# Substitutions in a minibinder against a Bacillales HIT family hydrolase

The binder covered a mixed surface on its target, a HIT family hydrolase from Bacillales. The site took in a helix near the target's N-terminus and several loops, where hydrophobic side chains lay among acidic ones. The 71-residue minibinder met this surface mainly with its first and third helices.

Target sequence: MDCIGCKLANKNEPVYVVYEDDYVCCFLDHLPFNEGHTLILPKKHFYEVEELDESTSKSIMEASILLSKVIKELYHPDGITICQNGGVFNELTHYHMHIVPRYENQSFSTFYSDDESANMGITERLKETQEKMVGIINKL

Starting binder sequence: MTREEKEAALKAILAYAEIMKKMKSKEEREAYYEKVKALQEKTSPSPRAFRRFMRLLRYLLVGIEAKAAEQ

Modelled complex:
């Protein structure tokens, strides 16, 4: 299978997994907007949201709820953005939902920045972030 | 880019990532990344396609480096 999303969601490419079930894999974004920025991917290859089957859709929503609670406990953000990009804007060509901690003093427009060096400090801390999130999930 | 063109680029990205996995150090992988970047800058069909290609390759490289560090 030559889909990067499939390889990530099935751990055939290295990822920082924080939660998974039979239908989805949730891992930290490797180029995160903020610490705790997490992706939810189905393990099956779905492209658009309307293609998702019922079990996968349920698991995605349940994971988003769980991750939102975990992020709030760790980081106390001012809010959480949950989003997905479809069509030509789905650069991965595999459905994925973003769970993004947000702060009032940071513009969201930079979420779409092309700066390759952005947030490399957060990227260097991904193992620590993974351990913190997994620790909280294990207590829930 | 069309869905088919994006998928073809993803195959190429995965091929580069497989090569990087065989390298022995972070320095070698970064040097190779820069060689791919120079090639893609010359051969990519648009600036947007170039940036997408390099962003996704960096995405995979982050995971490769993390796994290499864990041994």
């Amino acid at each position: 299978m030559d889909c990067i999303g499939c390889k990530l969601a099935n751990k055939n490419e290295p990822v920082y997994v924080v939660y998974e079930d039979d239908y989805v894999c949730c891992f930290l974004d490797h180029l995160p907007f903020n610490e705790g920025h997490t992706l939810i991917l189905p393990k099956k290859h779905f492209y658009e949201v309307e293609e998702l089957d019922e079990s996968t859709s349920k698991s995605i929503m349940e994971a988003s709820i769980l991750l939102s609670k975990v992020i709030k406990e760790l980081y106390h953000p001012d809010g959480i953005t949950i989003c997905q990009n479809g069509g030509v804007f789905n650069e991965l060509t595999h459905y994925h939902m973003h769970i993004v901690p947000r702060y009032e003093n940071q513009s969201f427009s930079t979420f779409y920045s092309d700066d390759e060096s952005a947030n490399m400090g957060i990227t260097e801390r991904l193992k620590e972030t993974q351990e913190k999130m997994v620790g909280i999930i294990n207590k829930l | 880019m069309t869905r088919e063109e994006k998928e073809a680029a993803l195959k190429a990205i995965l091929a580069y990532a497989e090569i990087m996995k065989k390298m022995k150090s972070k320095e070698e992988r970064e040097a190779y990344y820069e060689k791919v970047k120079a090639l893609q800058e010359k051969t990519s069909p648009s600036p947007r396609a170039f940036r997408r290609f390099m962003r996704l390759l960096r995405y995979l490289l982050v995971g490769i480096e993390a796994k290499a560090a864990e041994q």

All structures and effects on binding described here were inferred by computation, and none was measured. Each variant was made from the best design so far, called the reference, and compared with it. The starting design was the first reference.

Variant 1. L14H/L56Q was predicted to leave binding about the same. In helix 1, the binder's His14 kept the leucine's contacts with target Asp2, Ile4 and Lys7 and added a hydrogen bond to the Asp2 backbone. In helix 3, binder Gln56 reached target Ile4 and bonded to the Glu91 backbone. Contacts lost by binder Lys11 and Ile13 may have offset these gains, and neither substitution was kept.

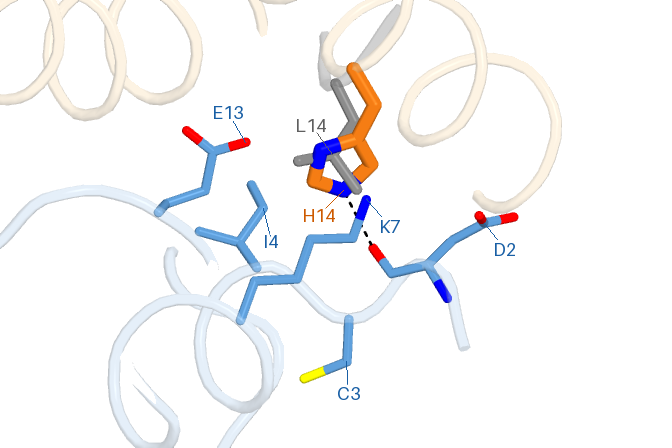
L14H is shown with the old side chain in gray, the new one in orange, and target residues including Asp2, Ile4 and Lys7 in blue. In every panel, a dashed line is a polar contact in that particular model; the discussion ignores those that don't recur across predictions.

Variant 2. A66Q was predicted to strengthen binding. The alanine, late in helix 3, had touched only target Tyr16, whereas glutamine also reached Thr123. The backbones of binder residues 66 and 67 gained hydrogen bonds to Tyr16, and binder Arg58 formed a salt bridge with target Glu116. The longer side chain may have helped seat this end of the helix. A66Q was carried forward.

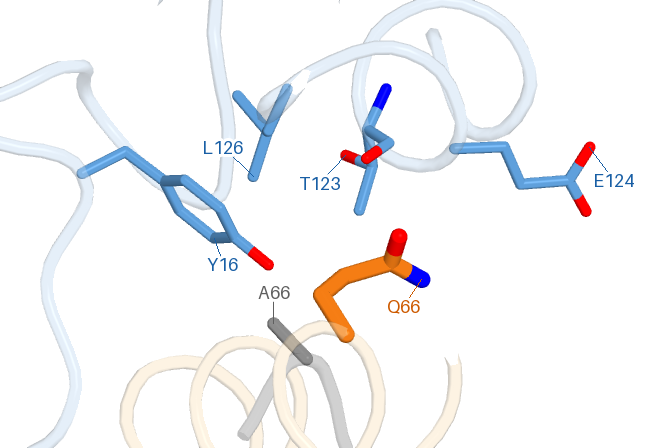
A66Q is shown with target Tyr16, Thr123, Glu124 and Leu126.

Variant 3. E70H scored below the reference. Near the binder's C-terminus, Glu70 had hydrogen-bonded to target Tyr16 and rested against both Tyr16 and Lys127. Histidine made no lasting contact, and the backbone bond from binder Gln66 to Tyr16 also went. A flexible acid probably suited this spot beside a tyrosine and a lysine better than a ring did, and Glu70 stayed.

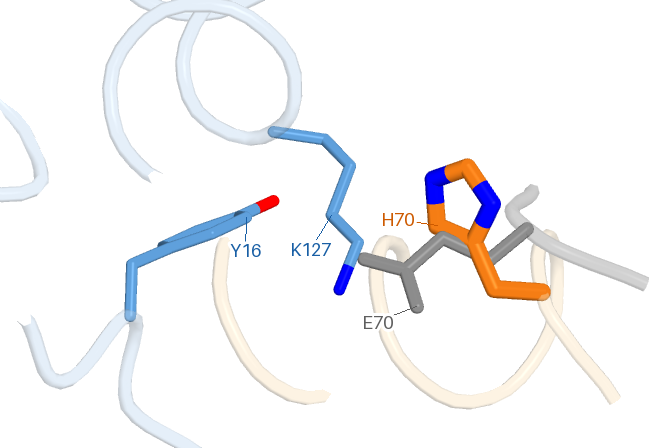
E70H is shown with target Tyr16 and Lys127.

Variant 4. R3K/L14K was predicted to diminish binding greatly. In helix 1, binder Lys3 lost the arginine's contact with target Tyr47. Binder Lys14 formed a salt bridge and a hydrogen bond with target Asp2 but gave up the leucine's packing, including that against Ile4, Lys7 and Glu13. The binder shifted, and its Leu10 and Ile13 also left Ile4. Uncovering that hydrophobic residue may have been costly, although either substitution could have been responsible. Both were dropped.

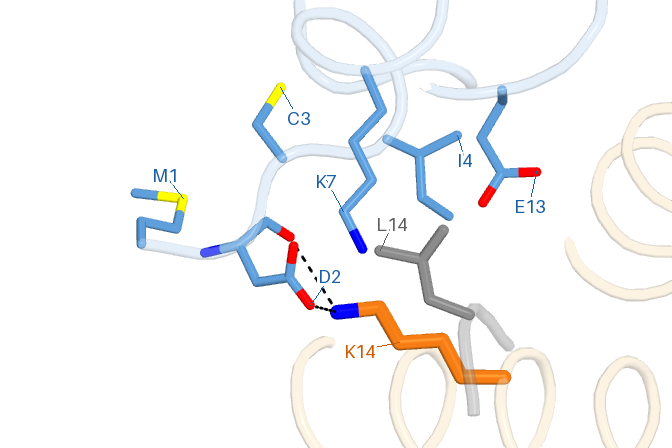
L14K is shown with target Asp2, Ile4, Lys7 and Glu13.

Variant 5. Y59N was expected to hurt binding. In helix 3, binder Tyr59 had lain against target Leu8, Asp29, His30 and Leu31. Asparagine engaged only His30, and binder Gln66 lost its bond to target Tyr16 and its contact with Thr123. The amide may have settled against the loop in a way that disturbed the helix farther along. The reference kept its tyrosine.

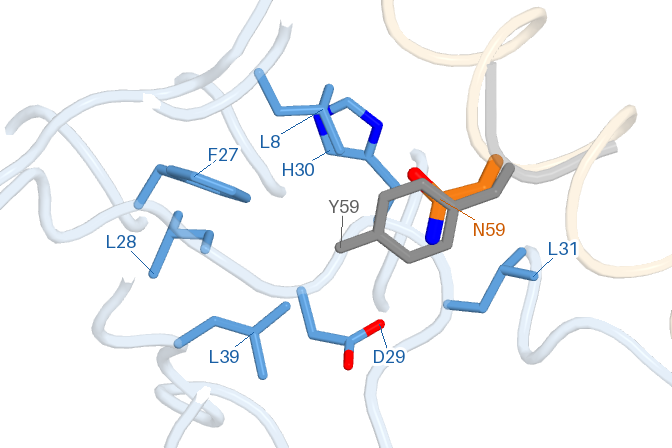
Y59N is shown with target Leu8, Asp29, His30 and Leu31.

Variant 6. Y59W scored level with the reference. Tryptophan covered the same target residues as tyrosine, extended to Phe27 and hydrogen-bonded to Asp29. Elsewhere, binder Lys6 and Leu10 gained contacts while Lys11, Arg52 and Leu60 each lost one. The site appeared to have room for a larger aromatic ring without rewarding it, and Y59W was not adopted.

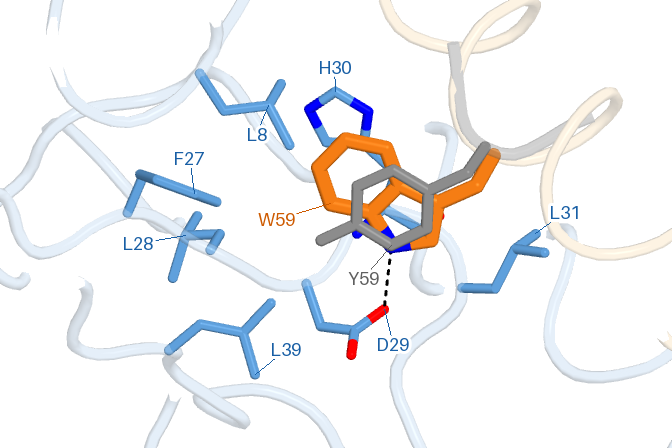
Y59W is shown with target Leu8, Phe27, Asp29, His30 and Leu31.

Variant 7. With L10H, the design was predicted to bind more tightly. In the reference, this helix 1 leucine had touched only target Ile4. Histidine preserved that contact, reached target Leu92 and hydrogen-bonded to the Ile4 backbone, although binder Arg52 lost its bond to the target's Glu91 backbone. A side chain able both to pack and to pair with an exposed backbone group seemed to suit the position. L10H joined A66Q in the reference.

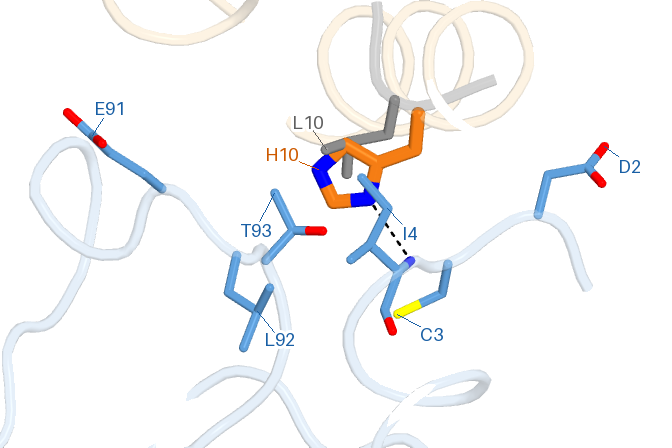
L10H is shown with target Ile4, Glu91, Leu92 and Thr93.

Variant 8. R51G made little difference to predicted binding. The helix 3 arginine had no stable target contact in the reference, and glycine only grazed target Asp114, so there was probably little to lose. Binder Arg3 and Lys6 gained hydrogen bonds while other polar links disappeared, including the salt bridge from binder Arg55 to target Glu91. The reference was unchanged.

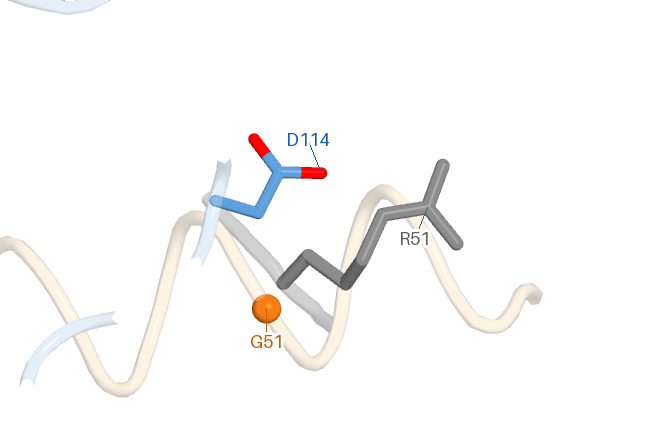
R51G is shown with target Asp114.

Variant 9. R52K was expected neither to help nor to hurt. Like the arginine it replaced in helix 3, lysine lay against target Glu91, and it added a salt bridge with target Asp114. Binder Arg55 meanwhile lost its salt bridge with Glu91, so one charge pair may simply have replaced another. R52K was not carried forward.

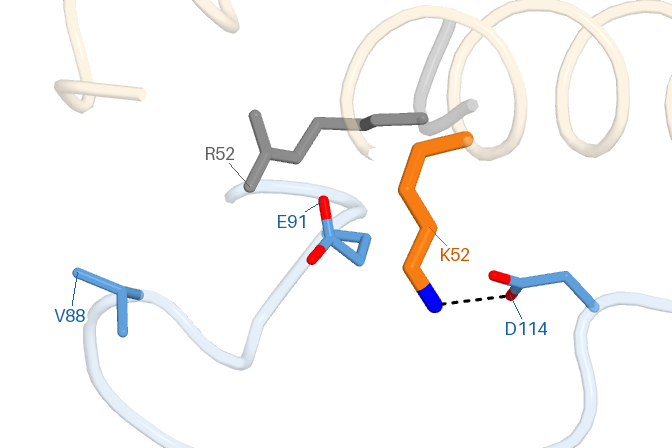
R52K is shown with target Val88, Glu91 and Asp114.

Variant 10. Y59L was predicted to weaken binding. Leucine still touched target Leu8 and His30, but it lost Asp29 and Leu31 and could not make the tyrosine's side-chain hydrogen bonds. As with Y59N, binder Gln66 lost contacts, and here binder Lys67 also lost its bond to the target's Val15 backbone. The cost may have come partly from this loosening at the end of helix 3. Tyr59 remained.

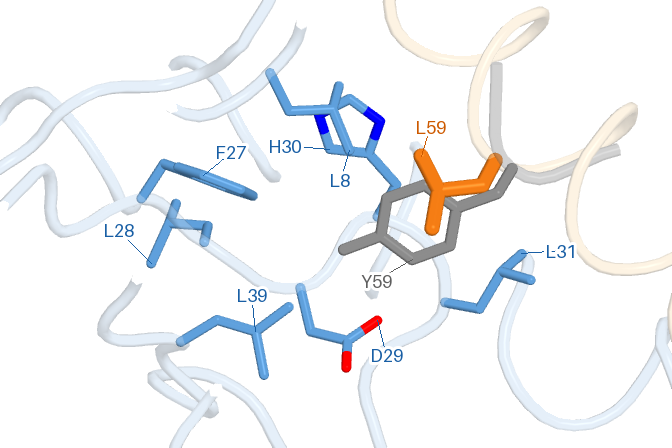
Y59L is shown with target Leu8, Asp29, His30 and Leu31.

Variant 11. The design carrying Q66I was predicted to bind more weakly. Isoleucine still met target Tyr16 but lost the backbone hydrogen bond to it and no longer reached Thr123. The neighbouring binder residue, Lys67, let go of target Val15 and Tyr16. A shorter, β-branched side chain apparently could not support the arrangement that glutamine allowed, and Gln66 was retained.

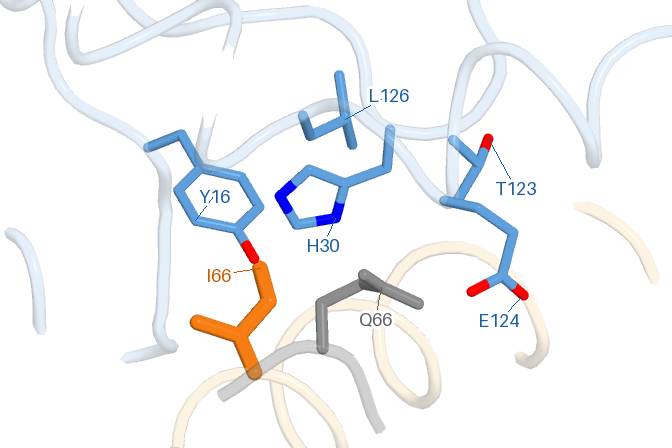
Q66I is shown with target Tyr16, His30 and Thr123.

Variant 12. L56I/Y59G scored about the same as the reference. Binder Leu56 had packed against target Ile4 and Leu92, whereas isoleucine only brushed Ile4 and Glu91. Binder Gly59 kept just the bond from its backbone to target His30. The contacts did not explain why these losses were tolerated, and compensation by L56I could not be excluded. The result cautioned against blaming the missing ring alone for Y59N and Y59L. Neither substitution was kept.

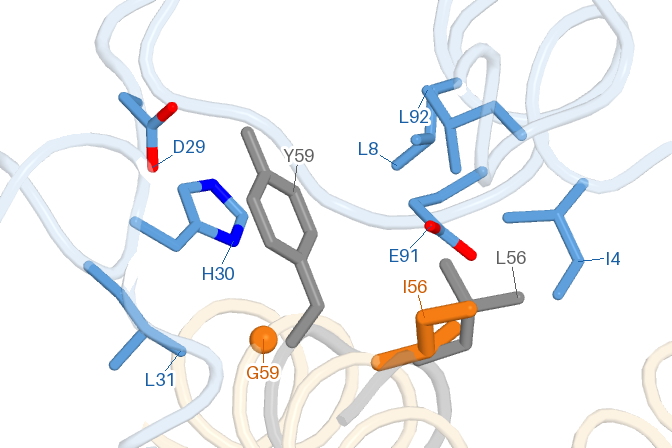
L56I/Y59G is shown with target Ile4, Leu8, His30, Leu31 and Leu92.

Variant 13. For R52N, predicted binding was essentially unchanged. Asparagine stayed against target Glu91 and added a hydrogen bond to it. Binder Lys6 exchanged its bond to target Tyr47 for links to Val88, Asn90 and Glu91, while binder His10 lost its bond to target Ile4. Position 52 did not seem to need a positive charge, but the variant offered no advantage and was set aside.

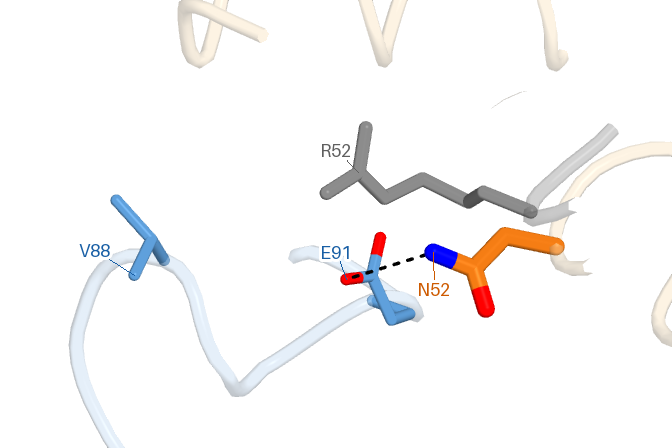
R52N is shown with target Val88 and Glu91.

Variant 14. L14F was predicted to diminish binding. Phenylalanine retained all the leucine's target partners and added Cys3, but binder Leu60 lost its contact with target Ile4. The bulky ring may have crowded the place where helices 1 and 3 converged on Ile4, so that touching more residues gave a poorer fit. Leu14 stayed in the reference.

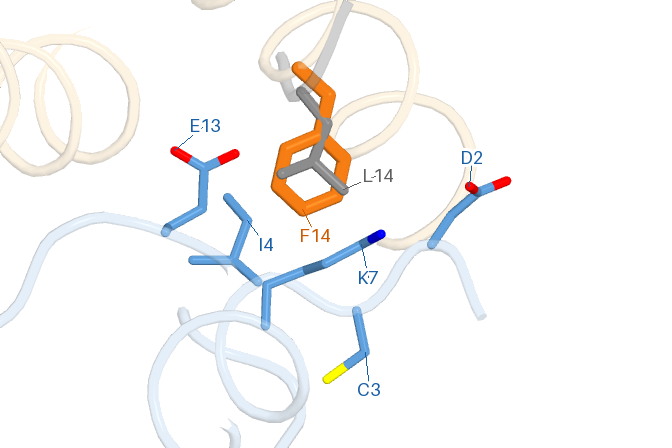
L14F is shown with target Asp2, Cys3, Ile4, Lys7 and Glu13.

Variant 15. R52P scored on a par with the reference. Proline maintained the contact with target Glu91, binder Lys6 and His10 changed hydrogen-bond partners, and binder Arg55 lost its salt bridge to Glu91. Proline often disrupts helices, and its place early in helix 3 may have made it tolerable. It was not adopted.

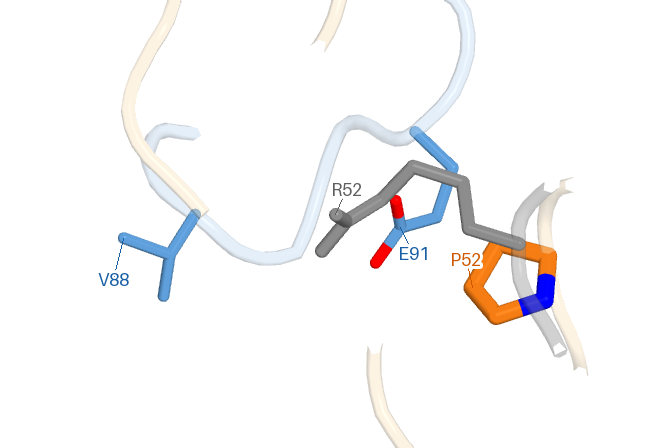
R52P is shown with target Val88 and Glu91.

Variant 16. H10D/R52Y was predicted to boost binding. Binder Asp10 kept the packing against target Ile4 and the bond to its backbone, and traded contact with Leu92 for a hydrogen bond to Thr93. Binder Tyr52 covered both target Glu91 and Leu92, where arginine had touched only Glu91. The two may have been complementary, with aspartate linking two target segments and the ring taking over Leu92, but neither was tested alone. Both entered the reference.

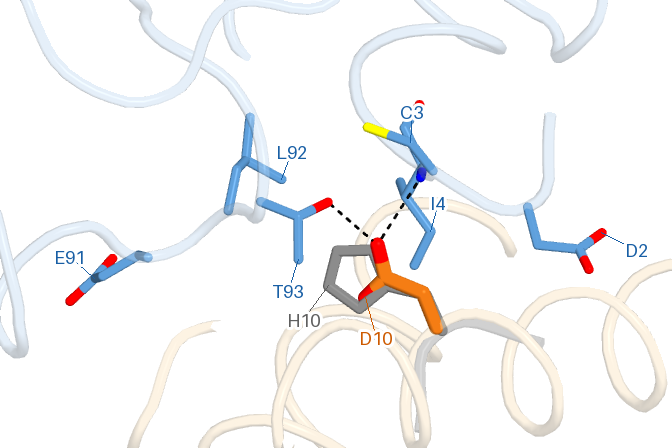
H10D is shown with target Ile4, Leu92 and Thr93.

Variant 17. E7K/L56N was predicted to bind about as well as the reference. In helix 1, binder Glu7 had rested on target Thr93, while lysine only skimmed Thr93 and Asp2. Binder Asn56 kept contact with target Ile4 and exchanged Leu92 for a hydrogen bond to the Glu91 backbone, the same bond Gln56 had made. Polar gains may have balanced lost packing, and the pair was not kept.

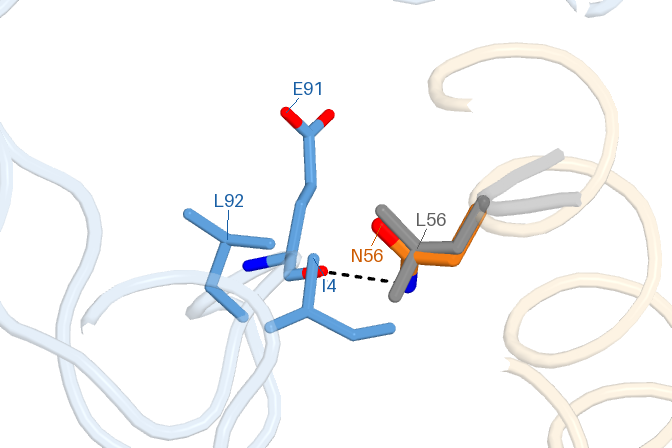
L56N is shown with target Ile4, Glu91 and Leu92.

Variant 18. K11I had no clear effect on predicted binding. Lysine and isoleucine at this helix 1 position both leaned on target Asp2, and no other contact changed. The lysine had formed no salt bridge in this reference, which may explain why its charge was dispensable. The reference stood.

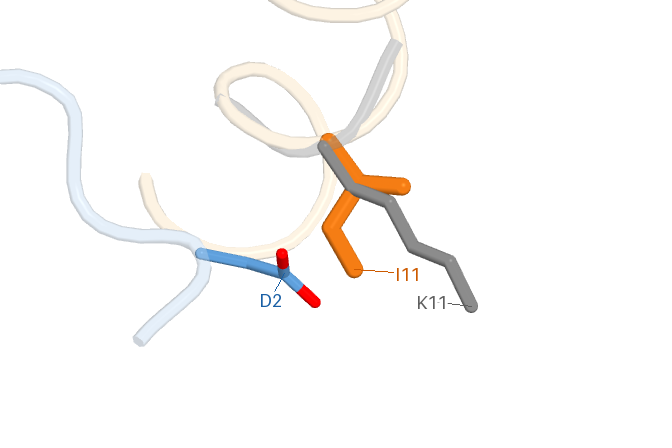
K11I is shown with target Asp2.

The best design overall was variant 16, which differed from the start by L10D/R52Y/A66Q. It scored far above the starting design, and its interface was predicted with confidence.

Final binder sequence: MTREEKEAADKAILAYAEIMKKMKSKEEREAYYEKVKALQEKTSPSPRAFRYFMRLLRYLLVGIEQKAAEQ

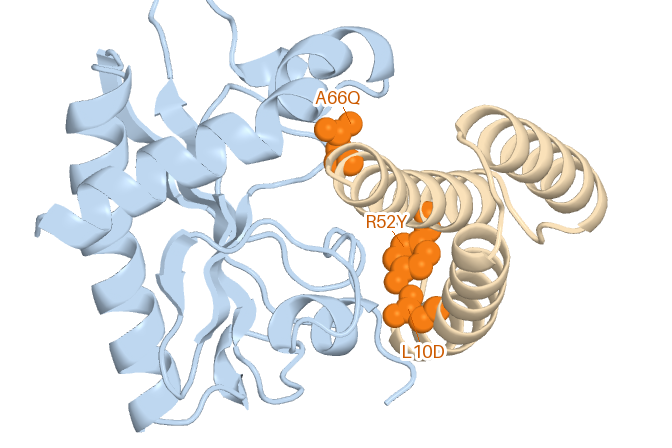
The final complex is shown with the target in pale blue, the binder in pale orange, and the side chains of L10D/R52Y/A66Q as orange spheres.

Against this target, the predictions favored a binder that surrounded target Ile4 and made hydrogen bonds around it. Binder Ile13, Leu14, Leu56 and Leu60 supplied the hydrophobic cover. Position 10 did best with a polar side chain able to bond to the target backbone: histidine, or better still aspartate together with Tyr52 over target Glu91 and Leu92. Leucine suited position 14, where histidine was tolerated alongside L56Q. The choices to avoid there were phenylalanine and, at least in combination with R3K, lysine.

At the end of helix 3, the predictions favored long polar side chains around target Tyr16, with glutamine preferred to alanine or isoleucine at binder position 66 and glutamate preferred to histidine at 70. Position 59, facing the target loop from Asp29 to Leu31, accepted tyrosine or tryptophan and fared worse with asparagine or leucine, although the tolerance of L56I/Y59G suggested that a ring was not indispensable. Positive charge at binder positions 11, 51 and 52 appeared unnecessary despite the acidic surface nearby. Added contacts alone were a poor guide, and the predictions generally favored substitutions that also preserved the binder's hold around target Ile4 and Tyr16.